Engineer: The target is a viral short tail fiber protein, possibly just one domain of it: MNLQLLEQWHLLSTSERRAKLVEIELACKSVESEAGVAIEPKVYTADGVYAREIFIPKGTALVGEIHLKAQINVVSKGKIRVATEEGVREISAPCTFVSPAGTKRAGYVLEDTVWTTFLPTDKVSDEEVYKEFIAPDYETLDKQLENKECHSLQQQS

The starting design is a 66-residue minibinder: DEEVERELDSMDLVDFIFKRKASVRREMERHGIPLPDPESSSRSRGGWYYAVLLSSEAIEALRRRQ

Here is the predicted structure of the unmutated complex.
Amino acid sequence: MNLQLLEQWHLLSTSERRAKLVEIELACKSVESEAGVAIEPKVYTADGVYAREIFIPKGTALVGEIHLKAQINVVSKGKIRVATEEGVREISAPCTFVSPAGTKRAGYVLEDTVWTTFLPTDKVSDEEVYKEFIAPDYETLDKQLENKECHSLQQQS
Amino acid sequence: DEEVERELDSMDLVDFIFKRKASVRREMERHGIPLPDPESSSRSRGGWYYAVLLSSEAIEALRRRQ
Repeated sequence: MNLQLLEQWHLLSTSERRAKLVEIELACKSVESEAGVAIEPKVYTADGVYAREIFIPKGTALVGEIHLKAQINVVSKGKIRVATEEGVREISAPCTFVSPAGTKRAGYVLEDTVWTTFLPTDKVSDEEVYKEFIAPDYETLDKQLENKECHSLQQQS
Repeated sequence: DEEVERELDSMDLVDFIFKRKASVRREMERHGIPLPDPESSSRSRGGWYYAVLLSSEAIEALRRRQ
């Protein structure tokens, strides 16, 4: 991450940060055939928790899909610079933190990094957990968050 | 590498990605490292992300993992 990007990110609206995150994702996708790296997650399950652990080599740029729900994250090794809708952080292990619902992350790995995300679910199938936690775009995210608010109000009445 | 980190610090990440892809390909060829197989992407391996290699240090780390 450059110093200009950090300062510019601070000044961006939420909509502008979302657009930039999508742009970064499209850039990664467009060069994947030439520069892609396969990072296979290790999966762990326990009652009510589904965990995905990844090892990310130094020098990797990585852009995750939008998460519909809040998740606990642990960076247990390494150093990574991450941009989200909330801002830019440099994360050095050890670090435990929460990402809010609606988070999309773009990162550049400064040292070999181990990152584990913990998802609250009783599902153990990766396909079912993906459908529960990942939105394909911000329009779908916003519609699902709006529908959840409507359902909660209807149930109360 | 300090030069790569300075470049990252001085330009937009999108621009950095496009500038570095040709450099990474050249480095892999010089070291005799096979180019990435499109079917070996993170998406095809269960990833919920796209991941791309942007430095020679990542090439060495990738070789140690494979």

Where does it sit?

Analyst: All structures and outcomes here are computed, not measured. The binder's second helix lies along the target helix bearing Ile24, Ala27 and Val31. Its strand, Tyr49 to Leu53, pairs with the target backbone at Val37, Ala61 and Val63. Just before that strand, binder Trp48 nestles among target Arg52, Leu119, Val129, Tyr130 and Ile134.

Engineer: Each candidate alters the binder and is compared with the reference, the best design so far. What about Asp12 to Glu with Tyr50 to His?

Analyst: The pair is predicted to weaken binding, and no reliable pose emerges. Asp12 forms a salt bridge with target Lys20, while Tyr50 rests against target Glu25, Lys29 and Glu32. A longer acid or a smaller ring may fit less well.

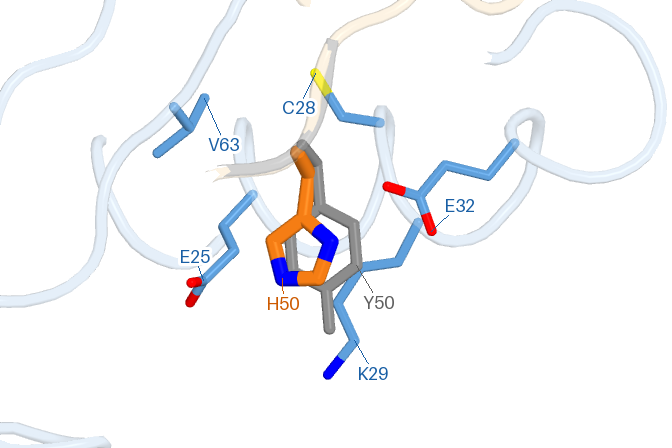
Tyr50 to His near target Glu25, Lys29 and Glu32, with the old side chain gray, the new orange and target residues blue. Throughout, dashed lines are the polar contacts of just the one model drawn; only those that persist from model to model count as bonds in the text.

Engineer: Asp9 to Ile, Phe16 to Val, Ile17 to Tyr and Ser55 to Ile?

Analyst: Predicted binding weakens, with the binder's placement uncertain. Isoleucine cannot keep Asp9's salt bridge to target Arg81, and the helix substitutions reshape side chains that meet target Tyr108 and Ala27. Their effects cannot be separated.

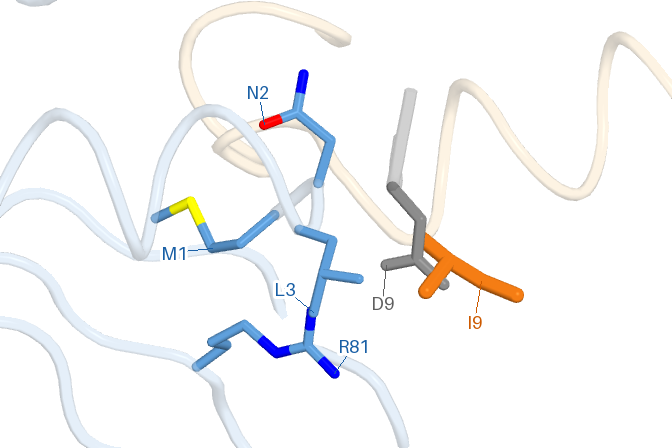
Asp9 to Ile, overlaid on the earlier pose near target Leu3 and Arg81.

Engineer: Leu53 to Pro alone?

Analyst: This is predicted to strengthen binding and becomes the reference. Proline lacks an amide hydrogen, and the backbone hydrogen bond to target Ala35 goes, but its ring settles against target Val37. Binder Val24 and Met28 also reach target Ala35. That packing may outweigh the losses, which include binder Ser42's hydrogen bonds.

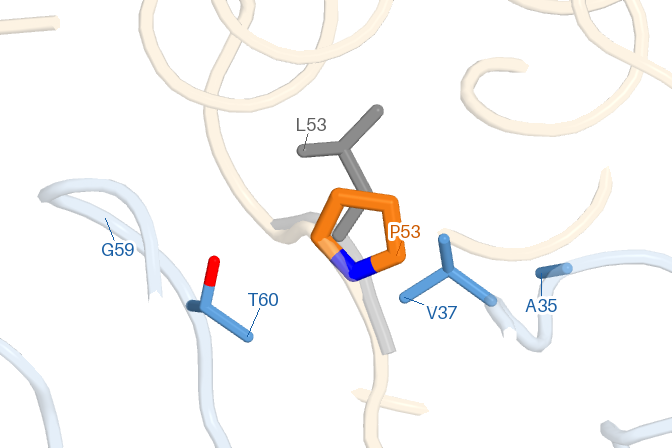
Leu53 to Pro beside target Ala35 and Val37.

Engineer: Ile17 to Val, Arg45 to His, Tyr50 to Lys and Glu57 to Met?

Analyst: Together they are predicted to weaken binding. Lys50 gains a salt bridge to target Glu65 but, of the ring's broad packing, keeps only target Lys29. Val17 loses target Ala27, and Met57 gives up a salt bridge to target Lys58. The new charge pair seems insufficient compensation.

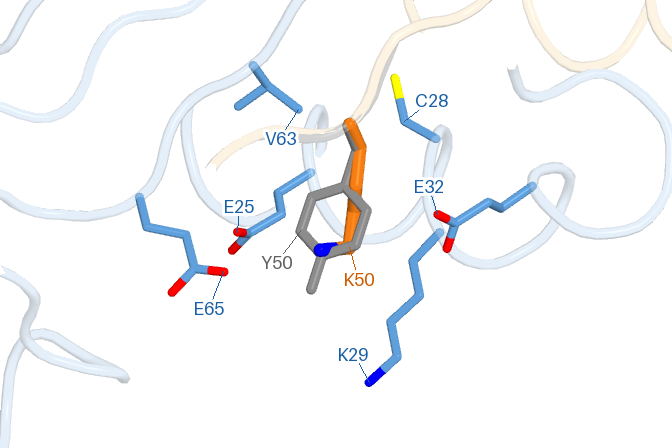
Tyr50 to Lys among target Glu25, Lys29, Glu32 and Glu65.

Engineer: Gly47 to Ser, Trp48 to Met, Ser55 to Leu and Leu62 to Arg?

Analyst: Binding is predicted to weaken greatly, without a dependable pose. Methionine can neither fill tryptophan's pocket nor reproduce its hydrogen bond to target Asp126. Arg62 also brings charge to where leucine meets target Val37 and Pro57, so the tryptophan may be only part of it.

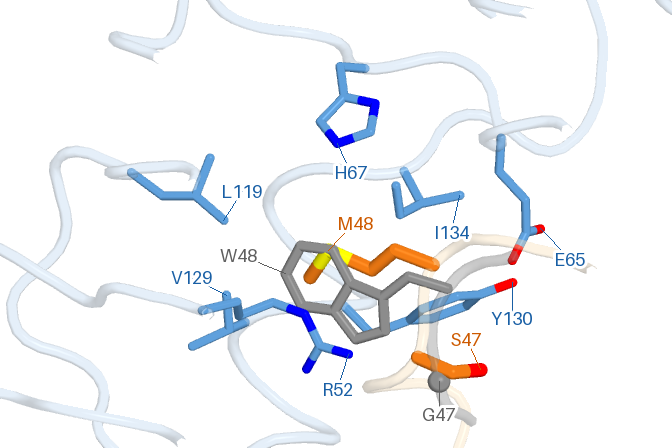
Trp48 to Met and Gly47 to Ser near target Arg52, Leu119 and Tyr130.

Engineer: Pro36 to Ser, Gly47 to Ala, Tyr49 to Leu and Pro53 to Leu?

Analyst: The prediction is weaker binding. Ser36 and Leu53 add backbone hydrogen bonds and Ala47 reaches target Ile39, but Leu49 only grazes target Ile39 and Ile54, where tyrosine packs firmly. Losing that ring may contribute, as may undoing the proline at 53.

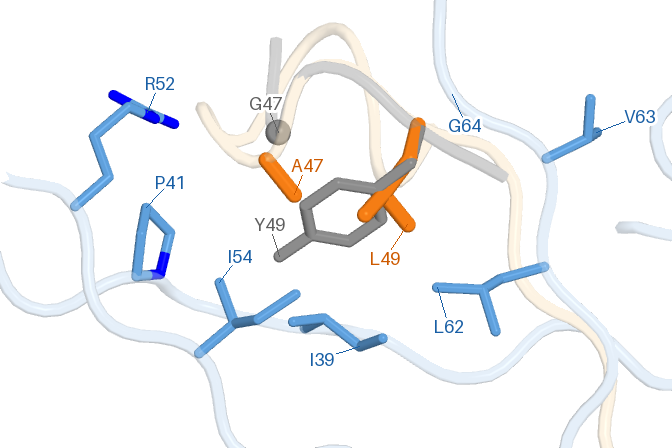
Tyr49 to Leu and Gly47 to Ala near target Ile39, Ile54 and Leu62.

Engineer: Phe18 to Tyr and Arg45 to Met?

Analyst: Predicted binding hardly changes, so the reference stays. Met45 finds hydrophobic partners in target Val37 and Ile39, while Tyr18 keeps target Ala27 but loses Ser30 and Val31. These may cancel out.

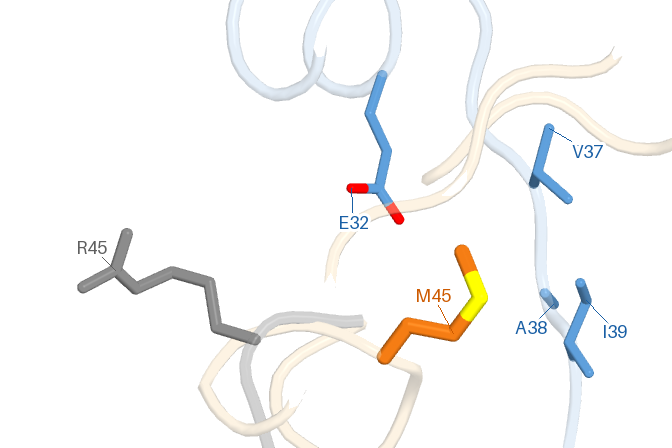
Arg45 to Met near target Val37 and Ile39, with the old binder overlaid on the new pose.

Engineer: Val14 to Gly and Arg65 to Glu?

Analyst: These are predicted to weaken binding. Glycine removes a side chain wedged against target Glu23, Ile24 and Ala27, and it tends to destabilize helices. Binder Glu65 also largely loses arginine's contact with target Phe55.

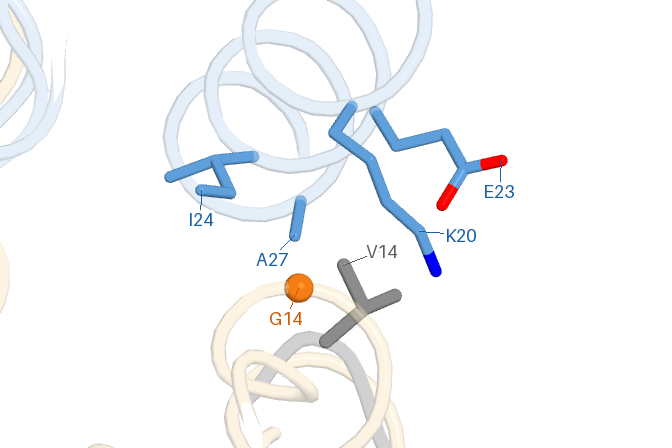
Val14 to Gly facing target Glu23, Ile24 and Ala27.

Engineer: Tyr49 to Phe by itself?

Analyst: Binding is predicted to stay about the same, and the reference stands. The hydrogen bond to target Ile39's backbone disappears, while the ring still lies against target Ile39 and Ile54. The hydroxyl therefore looks dispensable.

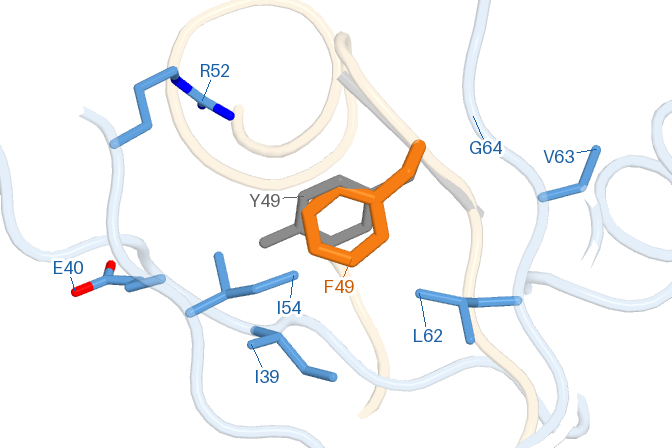
Tyr49 to Phe beside target Ile39 and Ile54.

Engineer: Trp48 to Arg, Tyr49 to Gln, Pro53 to Arg and Ala58 to Phe?

Analyst: A large weakening is predicted, and the binder finds no convincing position. Polar side chains replace three that pack against the target. Arg48 would put a positive charge in a largely hydrophobic pocket beside target Arg52, a plausible cost among several.

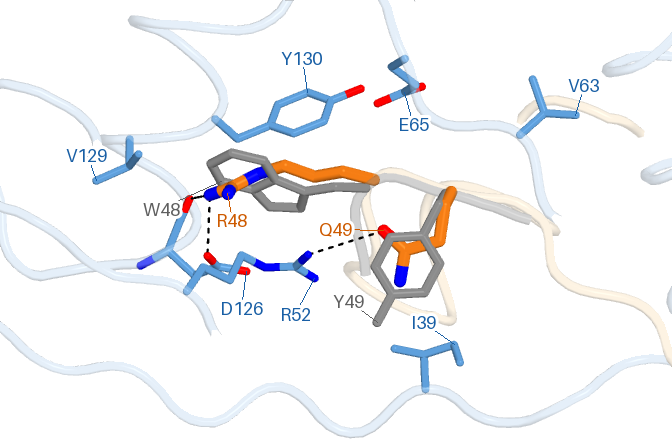
Trp48 to Arg and Tyr49 to Gln near target Ile39, Arg52 and Tyr130.

Engineer: Just Leu62 to Lys?

Analyst: That is predicted to weaken binding and leaves the pose in doubt. Binder Leu62 covers target Val37 and Pro57, both nonpolar. A charge probably suits that patch poorly, consistent with the earlier candidate carrying arginine there.

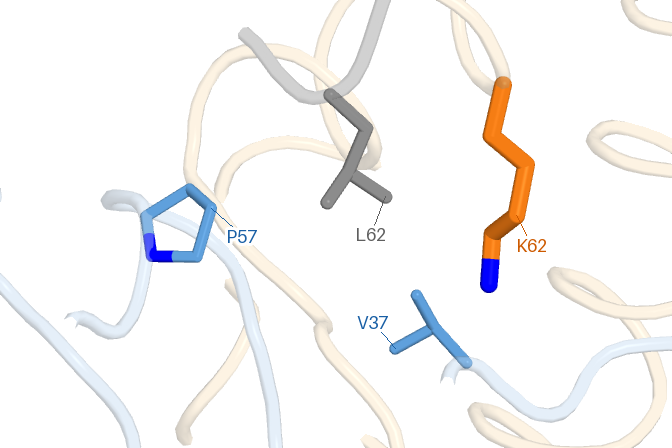
Leu62 to Lys, overlaid on the earlier pose beside target Val37 and Pro57.

Engineer: Leu13 to Gln and Tyr50 to Phe?

Analyst: Modelled binding weakens, with no trustworthy pose. Glutamine makes a hydrophobic contact with target Met1 and Ile24 polar, and Phe50 lacks a hydroxyl that may suit the charged target residues around it. Either could matter.

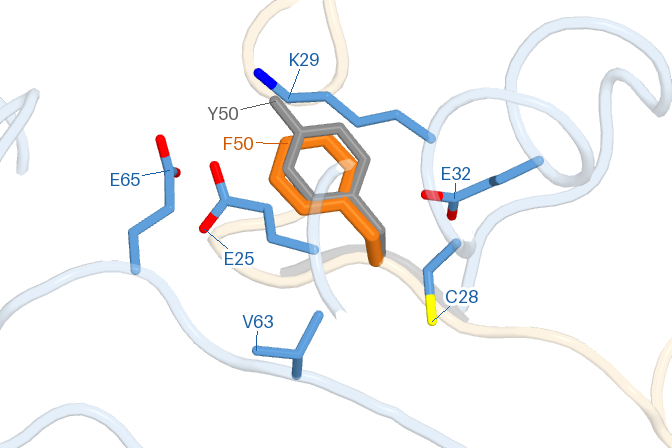
Tyr50 to Phe among target Glu25, Lys29 and Glu32.

Engineer: Arg43 to Asp?

Analyst: Predicted binding is essentially unchanged, and the reference is kept. Neither side chain holds a lasting target contact, which probably explains why reversing the charge is tolerated.

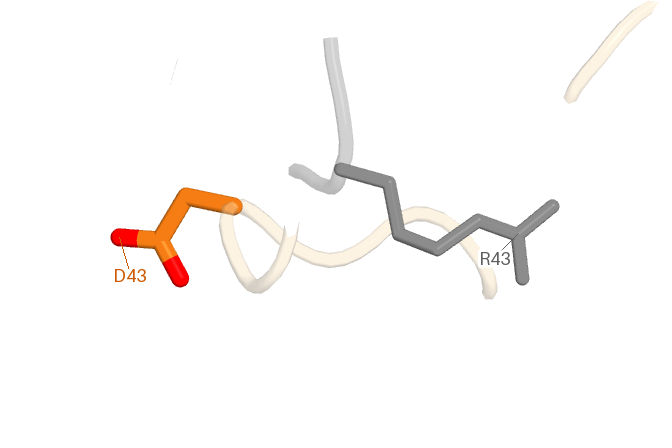
Arg43 to Asp, with the old binder overlaid on the new pose and no target residue close enough to draw.

Engineer: Leu13 to Lys, Phe18 to Glu, Lys21 to Ala and Arg45 to Leu?

Analyst: This candidate is predicted to weaken binding sharply, and its pose is unresolved. Charges replace hydrophobic groups facing target Ile24, Ala27 and Val31, and Ala21 cannot form lysine's salt bridge to target Glu34. The helix likely loses much of its grip.

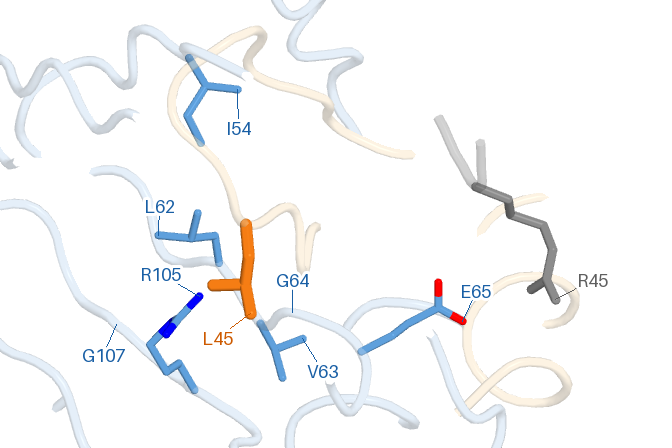
Arg45 to Leu, overlaid on the earlier pose near target Leu62, Val63 and Glu65.

Engineer: Lys21 to Ile and Gly47 to Ala?

Analyst: The two are predicted to strengthen binding greatly, giving a new reference. Ile21 trades the salt bridge to target Glu34 for hydrophobic packing against target Ala27, Cys28 and Val31. The pose shifts, bringing binder Val4 to target Tyr108 and Asp12 to target Trp9. Ala47 only brushes the target, so isoleucine seems the likelier cause, though neither is tested alone.

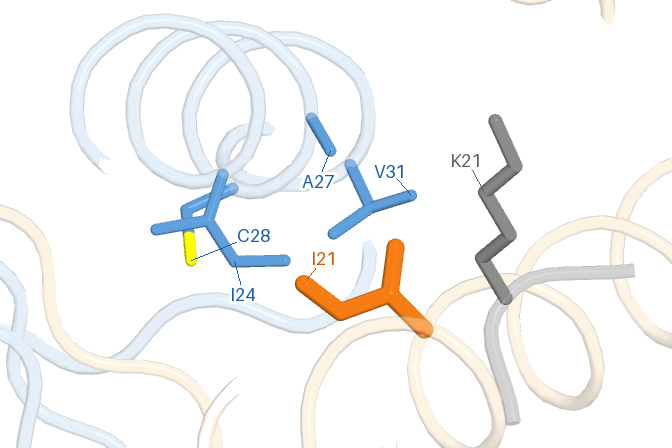
Lys21 to Ile beside target Ala27, Cys28 and Val31, with the old binder overlaid on the new pose.

Engineer: Pro36 to Arg and Leu54 to Phe?

Analyst: Weaker binding is predicted. Arg36 gains a backbone hydrogen bond with target Ser30. Phe54, however, leaves target Ala61 for Tyr108, and both it and binder Ser55 lose backbone hydrogen bonds to target Gly59. The bulkier ring may pry the strand's end away.

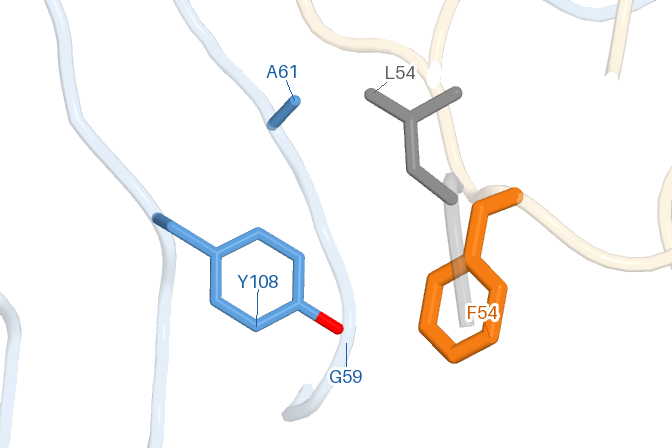
Leu54 to Phe near target Gly59, Ala61 and Tyr108.

Engineer: Asp9 to Glu, also with Leu54 to Phe?

Analyst: Here binding is predicted to weaken greatly. Either acid at 9 only skims target Arg81. Phe54 keeps leucine's contacts and adds target Tyr108, but binder Ser55 again loses its bond to target Gly59. The repetition points toward phenylalanine, although the contacts do not explain the size of the drop.

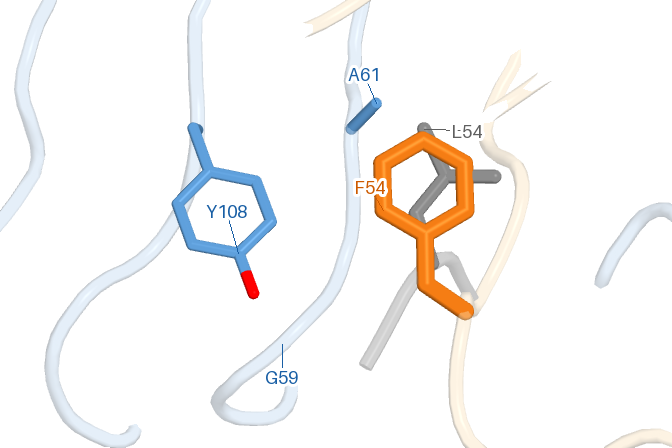
Leu54 to Phe with target Gly59, Ala61 and Tyr108.

Engineer: Leu13 to Arg, Phe18 to Met, Pro53 to Val and Arg65 to Ser?

Analyst: The set is predicted to weaken binding. In the shifted pose, Leu13 rests on target Arg81, Val82 and Ala83, and arginine there probably repels target Arg81. Ser65 forfeits a salt bridge to target Glu34. Met18 adds target Ala27 and Val53 restores the backbone bond to target Ala35, apparently without making up the difference.

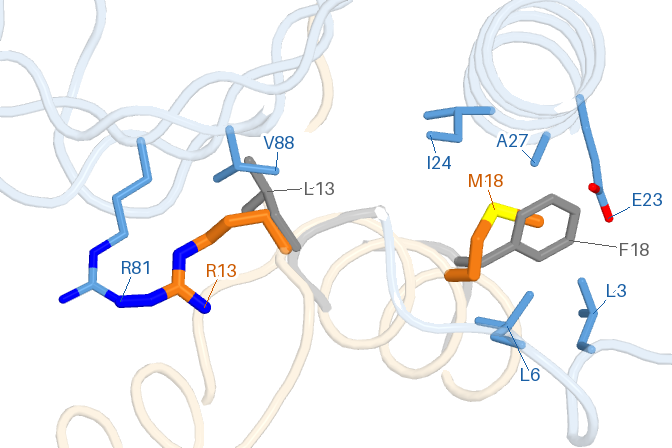
Leu13 to Arg and Phe18 to Met near target Arg81, Glu23 and Ile24.

Engineer: Asp9 to Glu, Phe18 to Leu, Pro36 to Ser and Tyr49 to Phe?

Analyst: This combination is predicted to strengthen binding and becomes the reference. Ser36 hydrogen-bonds to target Ser33 and to the backbone of target Ser30. Leu18 and Phe49 preserve their predecessors' packing, and Glu9 makes no stable contact. Serine's bonds may help, but it also appears in a weaker candidate before the pose shift, and nothing isolates it.

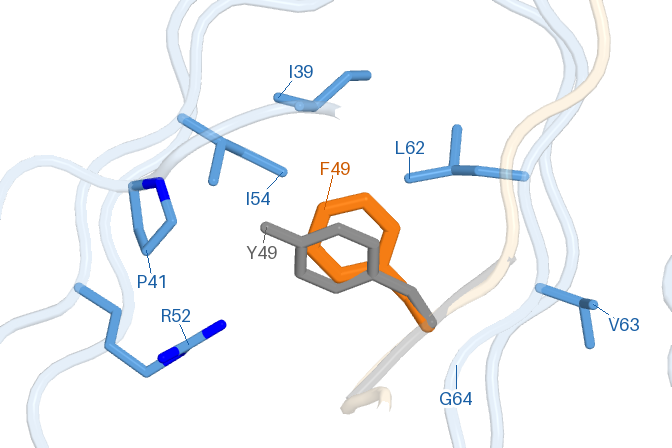
Tyr49 to Phe beside target Ile39, Ile54 and Leu62.

Engineer: Which design comes out best overall?

Analyst: That last one, predicted to bind far more strongly than the start, with a confidently modelled interface. It carries Asp9 to Glu, Phe18 to Leu, Lys21 to Ile, Pro36 to Ser, Gly47 to Ala, Tyr49 to Phe and Leu53 to Pro: DEEVERELESMDLVDFILKRIASVRREMERHGIPLSDPESSSRSRGAWFYAVPLSSEAIEALRRRQ

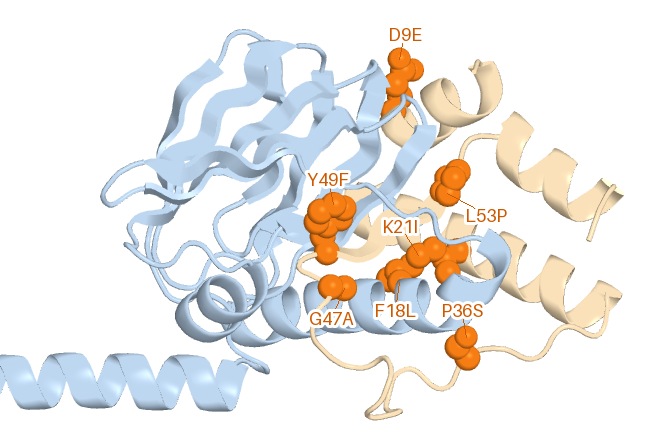
The final complex, target pale blue and binder pale orange, with side chains that differ from the start as orange spheres.

Engineer: What does this target want from a binder?

Analyst: The predictions favor a hydrophobic helix face alongside a paired strand. On the binder's helix, that means nonpolar side chains at 13, 14, 17 and 18, and isoleucine at 21 against target Ala27, Cys28 and Val31. Around the strand, they favor tryptophan in the pocket at 48, either aromatic ring tried at 49, tyrosine at 50, proline at 53 and leucine at 54, with backbone pairing extending to target Gly59. Serine suits 36 in the final pose.

They disfavor charge at binder 13, 18, 48 or 62, glycine at 14 and phenylalanine at 54. Much of this is inferred from grouped substitutions; only the proline's benefit, the cost of lysine at 62, and the tolerance for Phe49 and Asp43 rest on single changes.